Side-chain replacements in a minibinder against the UPF0102 protein GFS31_12840

A tryptophan on one of the target's helices is the most distinctive residue of the site, which also takes in neighboring leucines and lysines, short stretches of strand and several loops. The target is the UPF0102 protein GFS31_12840 from Cyanobacteriota, possibly represented by a single domain, and the binder is a 65-residue minibinder with two helices. All structures are models, and the effects on binding are estimated from them without experimental testing.

Target sequence: MTDACPDSPAGRDALTPAALGTLGEDLIAQWMTARGWTVRDRQWHCTYGELDLVLTQGSPQEDGIMAFVEVKTRSQGNWDADGLMAITRSKQTKLWKAAQVYLLKHPQWANAVCRFDVALVACRASLPTATRPDRYLALSDGRYLILQDYIDCAFDARR

Starting binder sequence: MDEKRRRSNYLFKLFLRYLRSKVDEYKKRLESSGEPFSDDEIEKFVERIMDRLEDHFGFFRFRRD

Predicted structure:
């Protein structure tokens, strides 16, 4: 950084946090599509907020599953052991309410099993050894977004 | 495991059926009056239902702000 020449300006091609978030969602959509899921919506908005990804698997009449996936992307480093607590109770309530509105607007999936998943995406300068091709996305600035952890059924509305 | 997921999903679906019934009633009243309705009107109606349940019964216990 201190020795940067005029034709190599620092930070010029840096991705914004918002761009990293969207690319994290792209990674998760890619990863889940490879596992037989269909992306129904991305960044779907209503009065309660935004659903990052809405995906389905199976048939809406028989064995359908609808996953509402919250994608948490860290702009540097890995998620630590406590990163799994990233979704507050207030956010969980908003996601639960948003999912209700979503299903009111998509009644063909009303009988599907619904679950709320969390995907933790890390941003790293290099790929860890033996990283599977479907678990990362190479960024334009030479870094990588890596699916660190996927937590199915991360929360529900109880009691 | 699957039992807990099934029970949680049952409550989510029970609430969804309740909401759908109330929204369908509301839509019929608007249609009978000749008033047009929009997705925004429906979302505001749903918001009022959810606010009443939260206020009267503490229905959404996981709000912790």
């Amino acid at each position: 950084m201190t020795d940067a020449c005029p034709d190599s300006p620092a930070g010029r091609d840096a991705l914004t946090p918002a761009a990293l978030g969207t690319l994290g969602e792209d990674l998760i959509a890619q990863w889940m599509t490879a596992r037989g899921w269909t992306v129904r919506d991305r960044q779907w908005h209503c009065t309660y907020g935004e659903l990052d990804l809405v995906l389905t698997q199976g048939s809406p009449q028989e064995d359908g599953i609808m996953a509402f996936v919250e994608v948490k992307t860290r702009s540097q480093g890995n998620w630590d052991a406590d990163g799994l607590m990233a979704i507050t109770r207030s956010k969980q309530t908003k996601l639960w309410k948003a999912a209700q509105v979503y299903l009111l607007k998509h009644p063909q999936w009303a009988n599907a099993v619904c679950r709320f998943d969390v995907a933790l995406v890390a941003c790293r300068a290099s790929l860890p050894t033996a990283t599977r091709p479907d678990r990362y996305l190479a960024l334009s600035d030479g870094r990588y977004l890596i699916l660190q952890d996927y937590i199915d059924c991360a929360f529900d509305a109880r009691r | 495991m699957d039992e807990k997921r099934r029970r949680s999903n049952y409550l989510f679906k029970l609430f969804l059926r309740y909401l759908r019934s109330k929204v369908d009633e509301y839509k019929k009243r608007l249609e009978s009056s000749g008033e047009p309705f929009s997705d925004d009107e429906i979302e505001k109606f749903v918001e009022r239902i959810m606010d009443r349940l939260e206020d009267h019964f503490g229905f959404f216990r996981f709000r912790r702000d």

In the starting model, binder helix 1 places F12, F15, L16 and L19 against the target helix carrying W96, Q100, L103 and L104, while its earlier turns meet target V113, C114, D152 and D156. Binder helix 2 lies by target Y48 and forms salt bridges with target K97 and K105. Every replacement is in the binder, and each variant is compared with its parent, the best design up to that point.

The S8D/N9M variant is predicted to bind much more weakly than the parent. On helix 1, S8 packs against target D156, and aspartate puts a second negative charge beside it. Methionine keeps the contact of N9 with target V113 but cannot reproduce its hydrogen bond to the target C114 backbone. Charge repulsion is a plausible cause, although the two replacements are not separated.

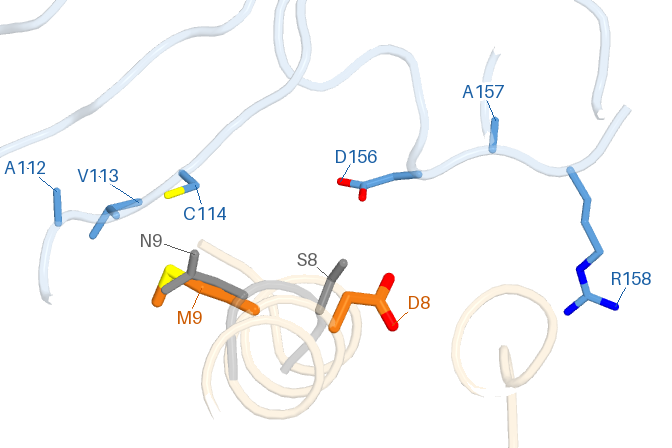
S8D/N9M near target V113, C114 and D156, with old side chains in gray, new ones in orange and target residues in blue. Throughout, dashed lines are the polar contacts of just the one model drawn; the text goes by what most predictions agree on, which may be fewer bonds.

The L19R/F62L variant should bind far less avidly than the parent. L19 on helix 1 packs against target Q100 and L104, whereas the arginine meets L103 in a different binding pose. At the end of helix 2, position 62 trades target T93 for R89. A charged side chain may be ill suited to the leucine-rich surface, but neither replacement can be blamed individually.

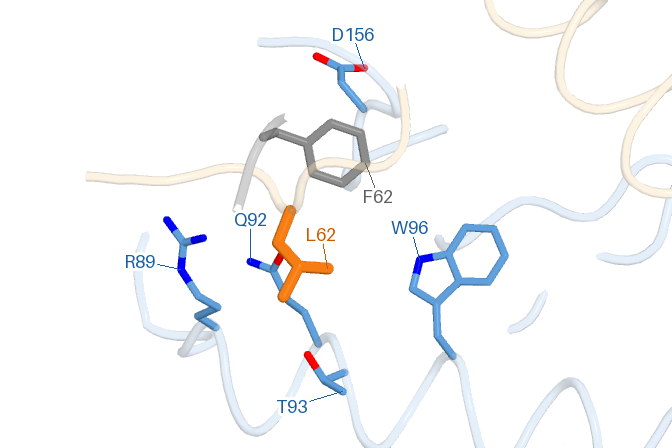
F62L near target R89, T93 and W96, with the old binder laid onto the new pose.

With M50I, the modeled grip on the target is looser than before. M50 on helix 2 spans target Y48, K97 and Q100, and the shorter, branched isoleucine reaches only Y48 and K97. Binder R7 also comes close to the like-charged target R158. Either change could contribute, despite new contacts with target L104.

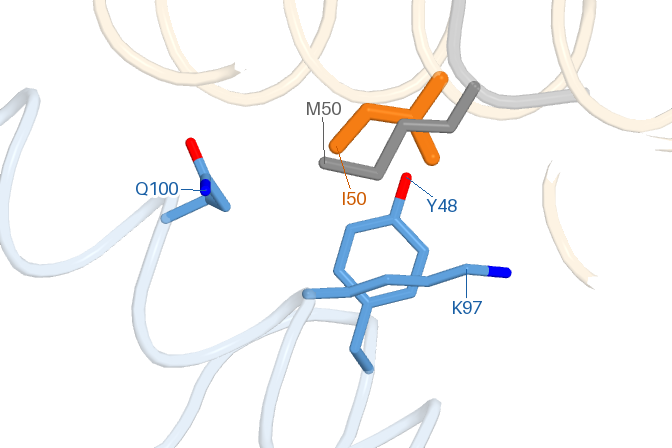
M50I with target Y48, K97 and Q100.

Introducing R20F/R61Q gives essentially no shift in predicted binding. Phenylalanine at position 20 on helix 1 keeps the contact with target L104 and adds P107 and A110, while position 61 makes no lasting contact in either form. Binder E43 and E47 lose contacts with target T47 and Y48, which may offset the added packing. The starting design remains the parent.

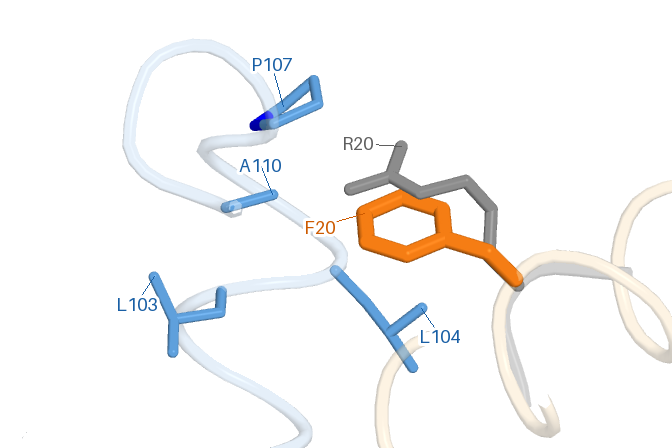
R20F with target L103, L104, P107 and A110.

According to the prediction, the R5Q/N9I variant binds better than the parent. Glutamine gives up the salt bridge between R5 and target D152 and only grazes target C153. Isoleucine loses the hydrogen bond to the target C114 backbone but still packs on V113. A branched hydrophobic side chain may suit that valine better than asparagine does, though the credit belongs to the pair. Both replacements are carried forward in the new parent.

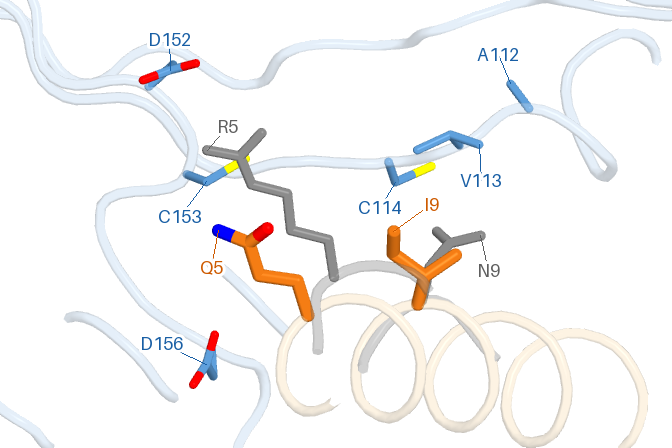
R5Q/N9I with target V113, C114, D152 and C153.

For E54R, computed binding is weaker than that of the parent. E54 on helix 2 forms a salt bridge with target K97, whereas the arginine merely brushes target R158. Binder F60 also loses its packing on K97. Reversing the charge probably turns an attraction into an unfavorable encounter with a basic part of the target.

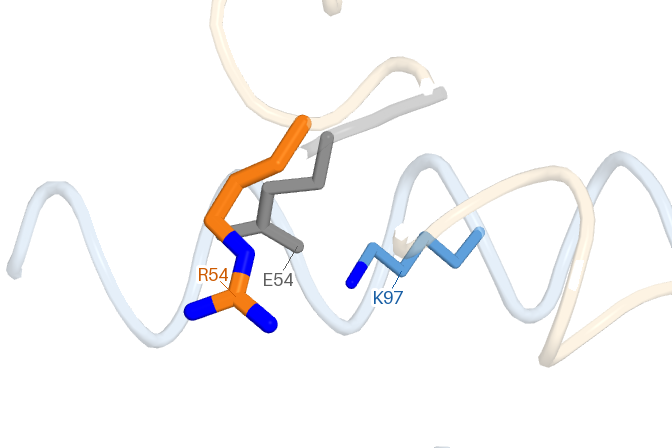
E54R with target K97.

The R61N/F62W variant should bind about as well as the parent. In the parent, these residues at the end of helix 2 make only glancing contact with target arginines. The asparagine remains marginal, near target R159, while the tryptophan packs on target W96. This aromatic contact brings no evident net benefit, and the parent is kept.

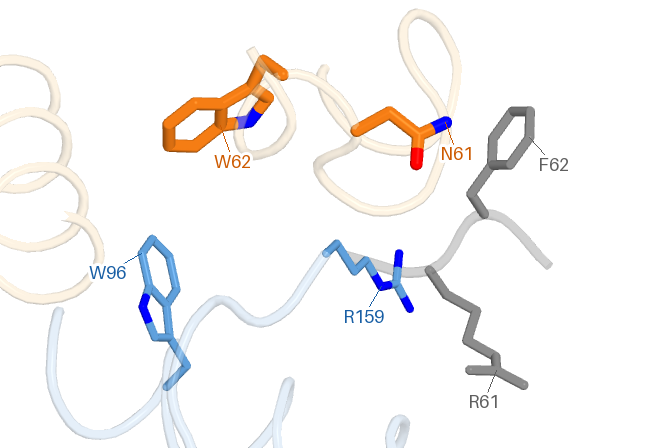
R61N/F62W with target W96 and R159, the old binder laid onto the new pose.

The predicted grip of the E47I/F62Y variant is no tighter or looser than before. Isoleucine on helix 2 packs against target T47 and Y48, which the glutamate only skims, and the tyrosine finds no stable partner. Binder E43 gains a hydrogen bond to target T47 but loses packing on K105. These exchanges appear to balance, and neither replacement is retained.

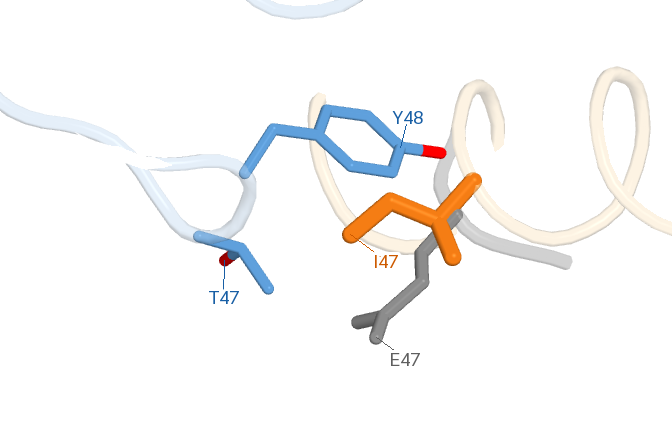
E47I with target T47 and Y48.

Introducing L16F brings a predicted improvement in binding. On helix 1, L16 packs against target L103, L104 and A110 and makes a backbone hydrogen bond to Q100. Phenylalanine keeps the nonpolar contacts and packs on Q100 in place of that bond. Binder V46 also settles against target L104 and binder Q5 bonds to the target C153 backbone, while binder E43 loses some contacts. The larger ring probably covers this hydrophobic patch more fully. The new parent carries R5Q/N9I/L16F.

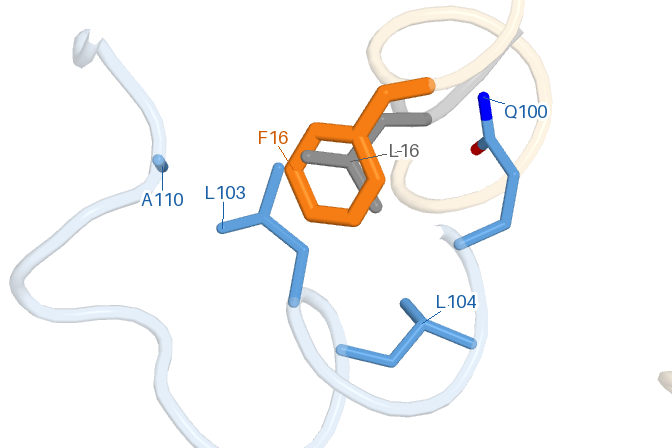
L16F with target Q100, L103, L104 and A110.

According to the prediction, the R7E/M50I variant binds worse than the parent. Position 7 on helix 1 has no persistent target contact with either charge. Isoleucine at position 50 again falls short of target Q100, and binder E43 loses its salt bridge with target K105. These losses may contribute, but this comparison does not separate the two replacements.

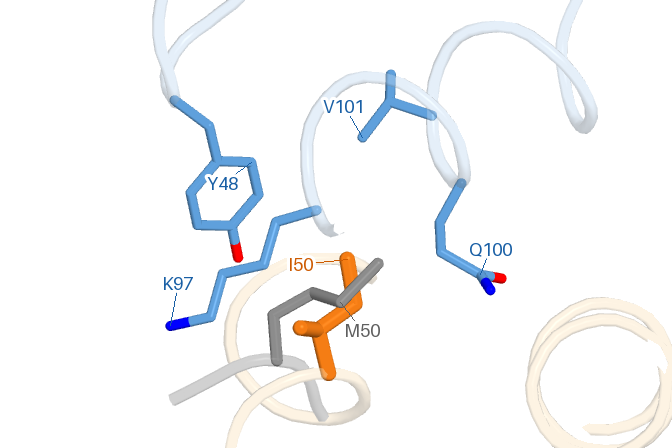
M50I with target Y48, K97, Q100 and V101.

For M50I/F57I, computed binding is on par with that of the parent. Position 50 loses target Q100 as before, but isoleucine at position 57 on helix 2 packs on target W96, where phenylalanine has no steady contact. Binder E47 and D51 also gain hydrogen bonds to target Y48. The additions may be compensatory, but they yield no net advance, and the parent stands.

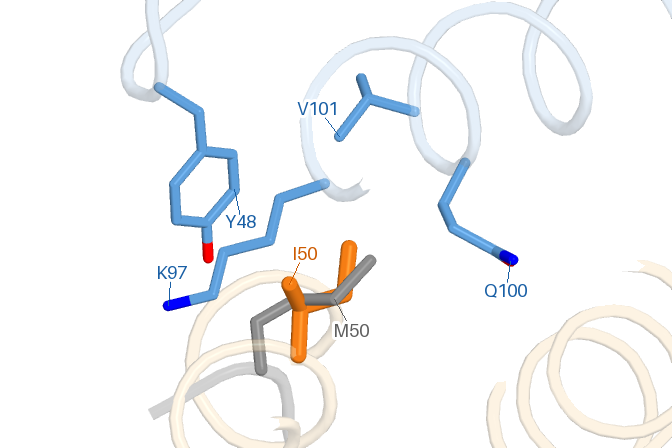
M50I beside target Y48, K97, Q100 and V101.

The L53I variant should bind much as the parent does. Both isomers pack from helix 2 against target W96, although binder V46 loses contact with target L104 in the variant. The tryptophan seems to accept either aliphatic shape, and leucine is kept.

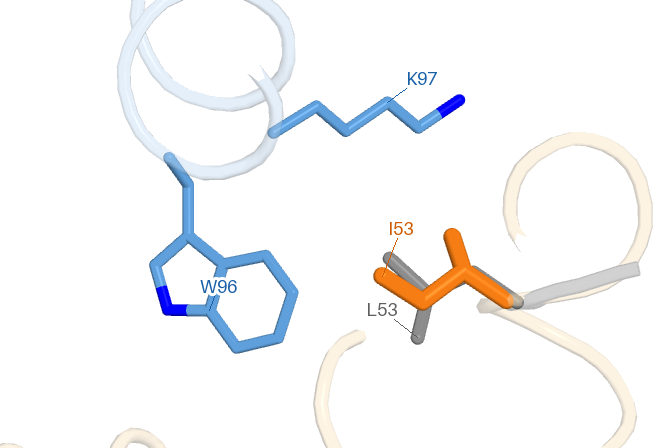
L53I with target W96 and K97.

With I9E/S32A, the modeled grip is looser than before. Glutamate still lies against target V113, and position 32 at the far end of helix 1 has no regular target contact in either form. The pose shifts, and binder K13 gains hydrogen bonds to the target backbone, but binder Q5 loses its bond to C153 and binder F16 its packing on Q100. A carboxylate against valine is the likelier cause, though it is not tested alone.

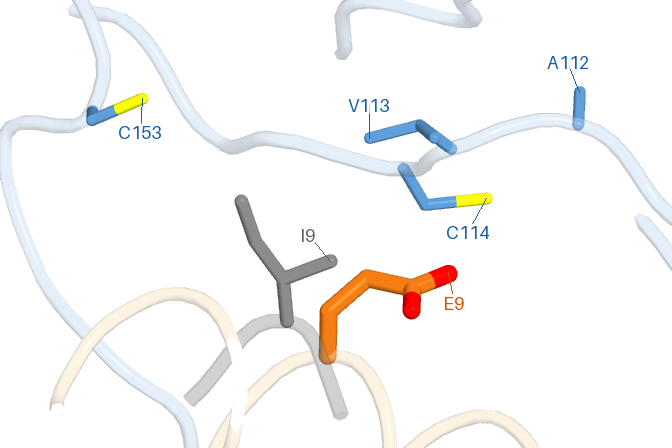
I9E with target A112, V113, C114 and C153.

Introducing M50I alone into the current parent gives no appreciable shift in predicted binding. Contact with target Q100 is lost once more, as is that of binder L19 with target L104, while binder E47 gains contacts with target T47 and Y48. Losing Q100 here is therefore not always costly, and the earlier declines may depend on the surrounding sequence, including R7E in one case. Methionine is retained.

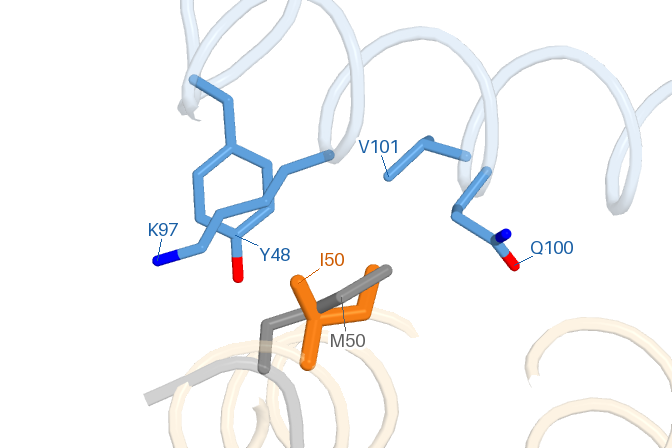
M50I among target Y48, K97, Q100 and V101.

According to the prediction, the K4G variant binds no differently from the parent. K4, near the start of helix 1, scarcely reaches target D156. With glycine the pose shifts and a hydrogen bond forms between its backbone and that of target A157, but binder D2 approaches the like-charged D156. The effects may cancel, and the parent is unchanged.

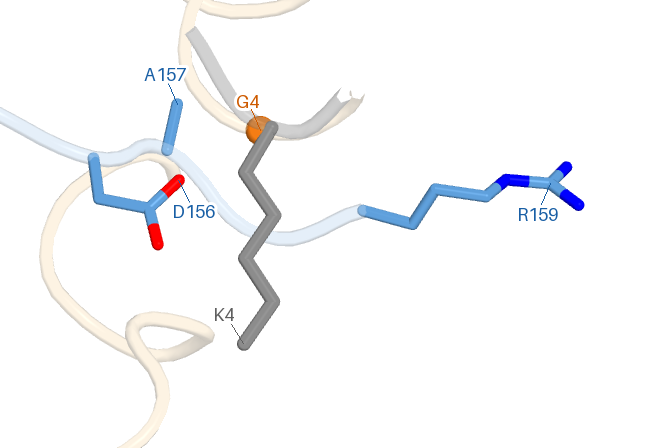
K4G with target D156, A157 and R159.

For S8A, computed binding is comparable to that of the parent. Serine lightly touches target F155, D156 and A157, and alanine packs on the latter two in a shifted pose. Binder K4 also gains contacts with this loop. The hydroxyl appears dispensable, but removing it offers no clear advantage, so serine stays.

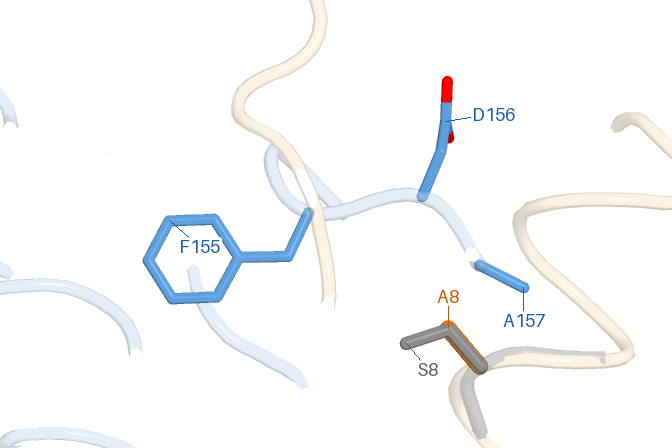
S8A with target F155, D156 and A157.

The S8P/F15P variant should bind far less avidly than the parent. P8 makes only marginal contact with target R158, and P15 keeps target W96 but loses the packing of F15 on Q100. The pose shifts, binder Q5 leaves target C153, and binder F12 loses its backbone hydrogen bond to target Q100. Proline lacks the amide hydrogen that a helix needs, so the pair probably distorts helix 1, and new helix 2 contacts with target K97 do not compensate.

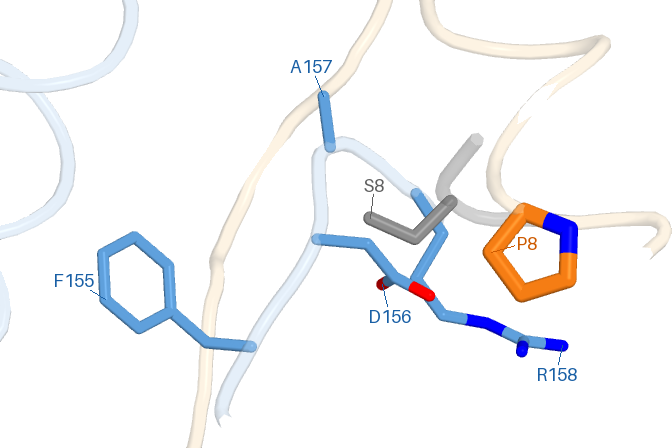
S8P with target F155, D156, A157 and R158.

The predicted grip of the R48K/M50I variant is about the same as before. Binder position 48 on helix 2 stays basic and makes no consistent target contact. Isoleucine keeps target Y48 and K97 without Q100, while binder E47 gains contacts with target T47 and Y48. The result resembles M50I alone in this parent, suggesting that R48K matters little. Neither replacement is adopted.

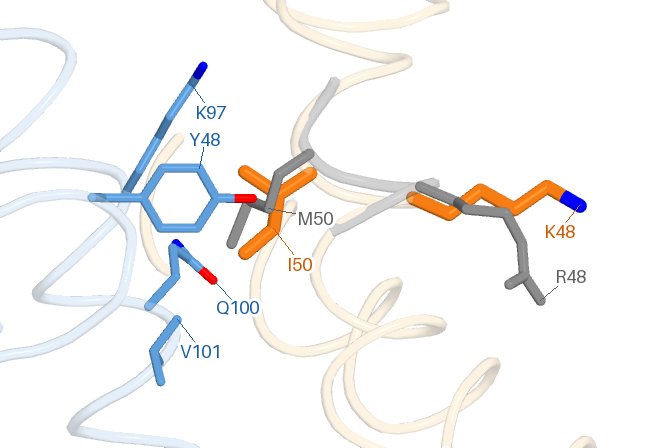
R48K/M50I with target Y48, K97, Q100 and V101.

Introducing K4G/F57I leaves predicted binding essentially unchanged. Glycine again bonds through its backbone to target A157, and I57 packs on target T93 and W96. In the shifted pose, binder E54 and R61 form salt bridges with target K97 and D156, respectively, while binder V46 leaves target L104. The contacts do not explain why these additions bring no gain, and the parent is kept.

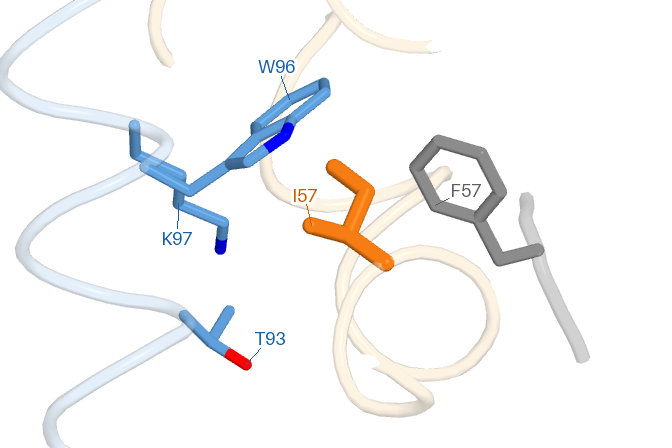
F57I with target T93, W96 and K97, the old binder laid onto the new pose.

The best design overall is R5Q/N9I/L16F. It is predicted to bind better than the starting design, and its interface is modeled with confidence.

Final binder sequence: MDEKQRRSIYLFKLFFRYLRSKVDEYKKRLESSGEPFSDDEIEKFVERIMDRLEDHFGFFRFRRD

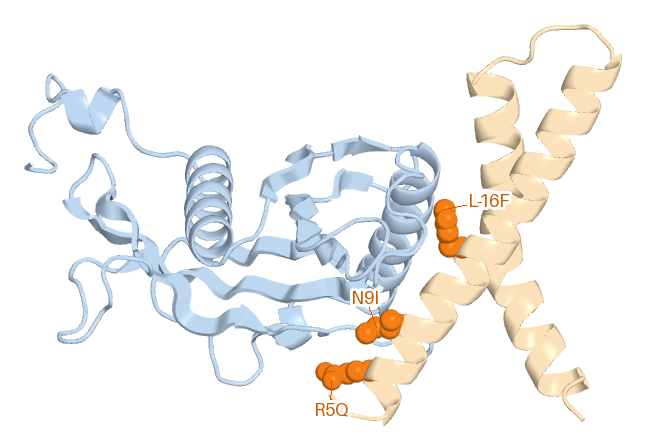
The final complex, with the target in pale blue, the binder in pale orange and the side chains that differ from the start as orange spheres.

The predictions favor an intact helix 1 with a hydrophobic face toward the target. Binder F12, which is never varied, sits centrally against target W96, A99, Q100, C114 and F116, with F15 beside it on W96 and Q100. An aromatic ring at binder position 16, covering target L103, L104 and A110, is the only improvement traced to a single replacement. Binder L19 and V46 add aliphatic packing on target L104. Isoleucine at binder position 9, against target V113, is favored together with glutamine at position 5, which bonds to the target C153 backbone.

On binder helix 2, the models support leucine or isoleucine at position 53 against target W96, and methionine at position 50, where isoleucine is at best equivalent. Glutamates at positions 43 and 54 suit target K105 and K97, although the salt bridge from E54 is not present in every model. Extra contacts from binder positions 4, 20, 47, 57 and 62 bring no predicted gain in the variants examined. The predictions disfavor arginine at position 54 and, on evidence from paired replacements, prolines within helix 1, an acidic residue at position 8 beside target D156, and charged side chains at the hydrophobic positions 9 and 19.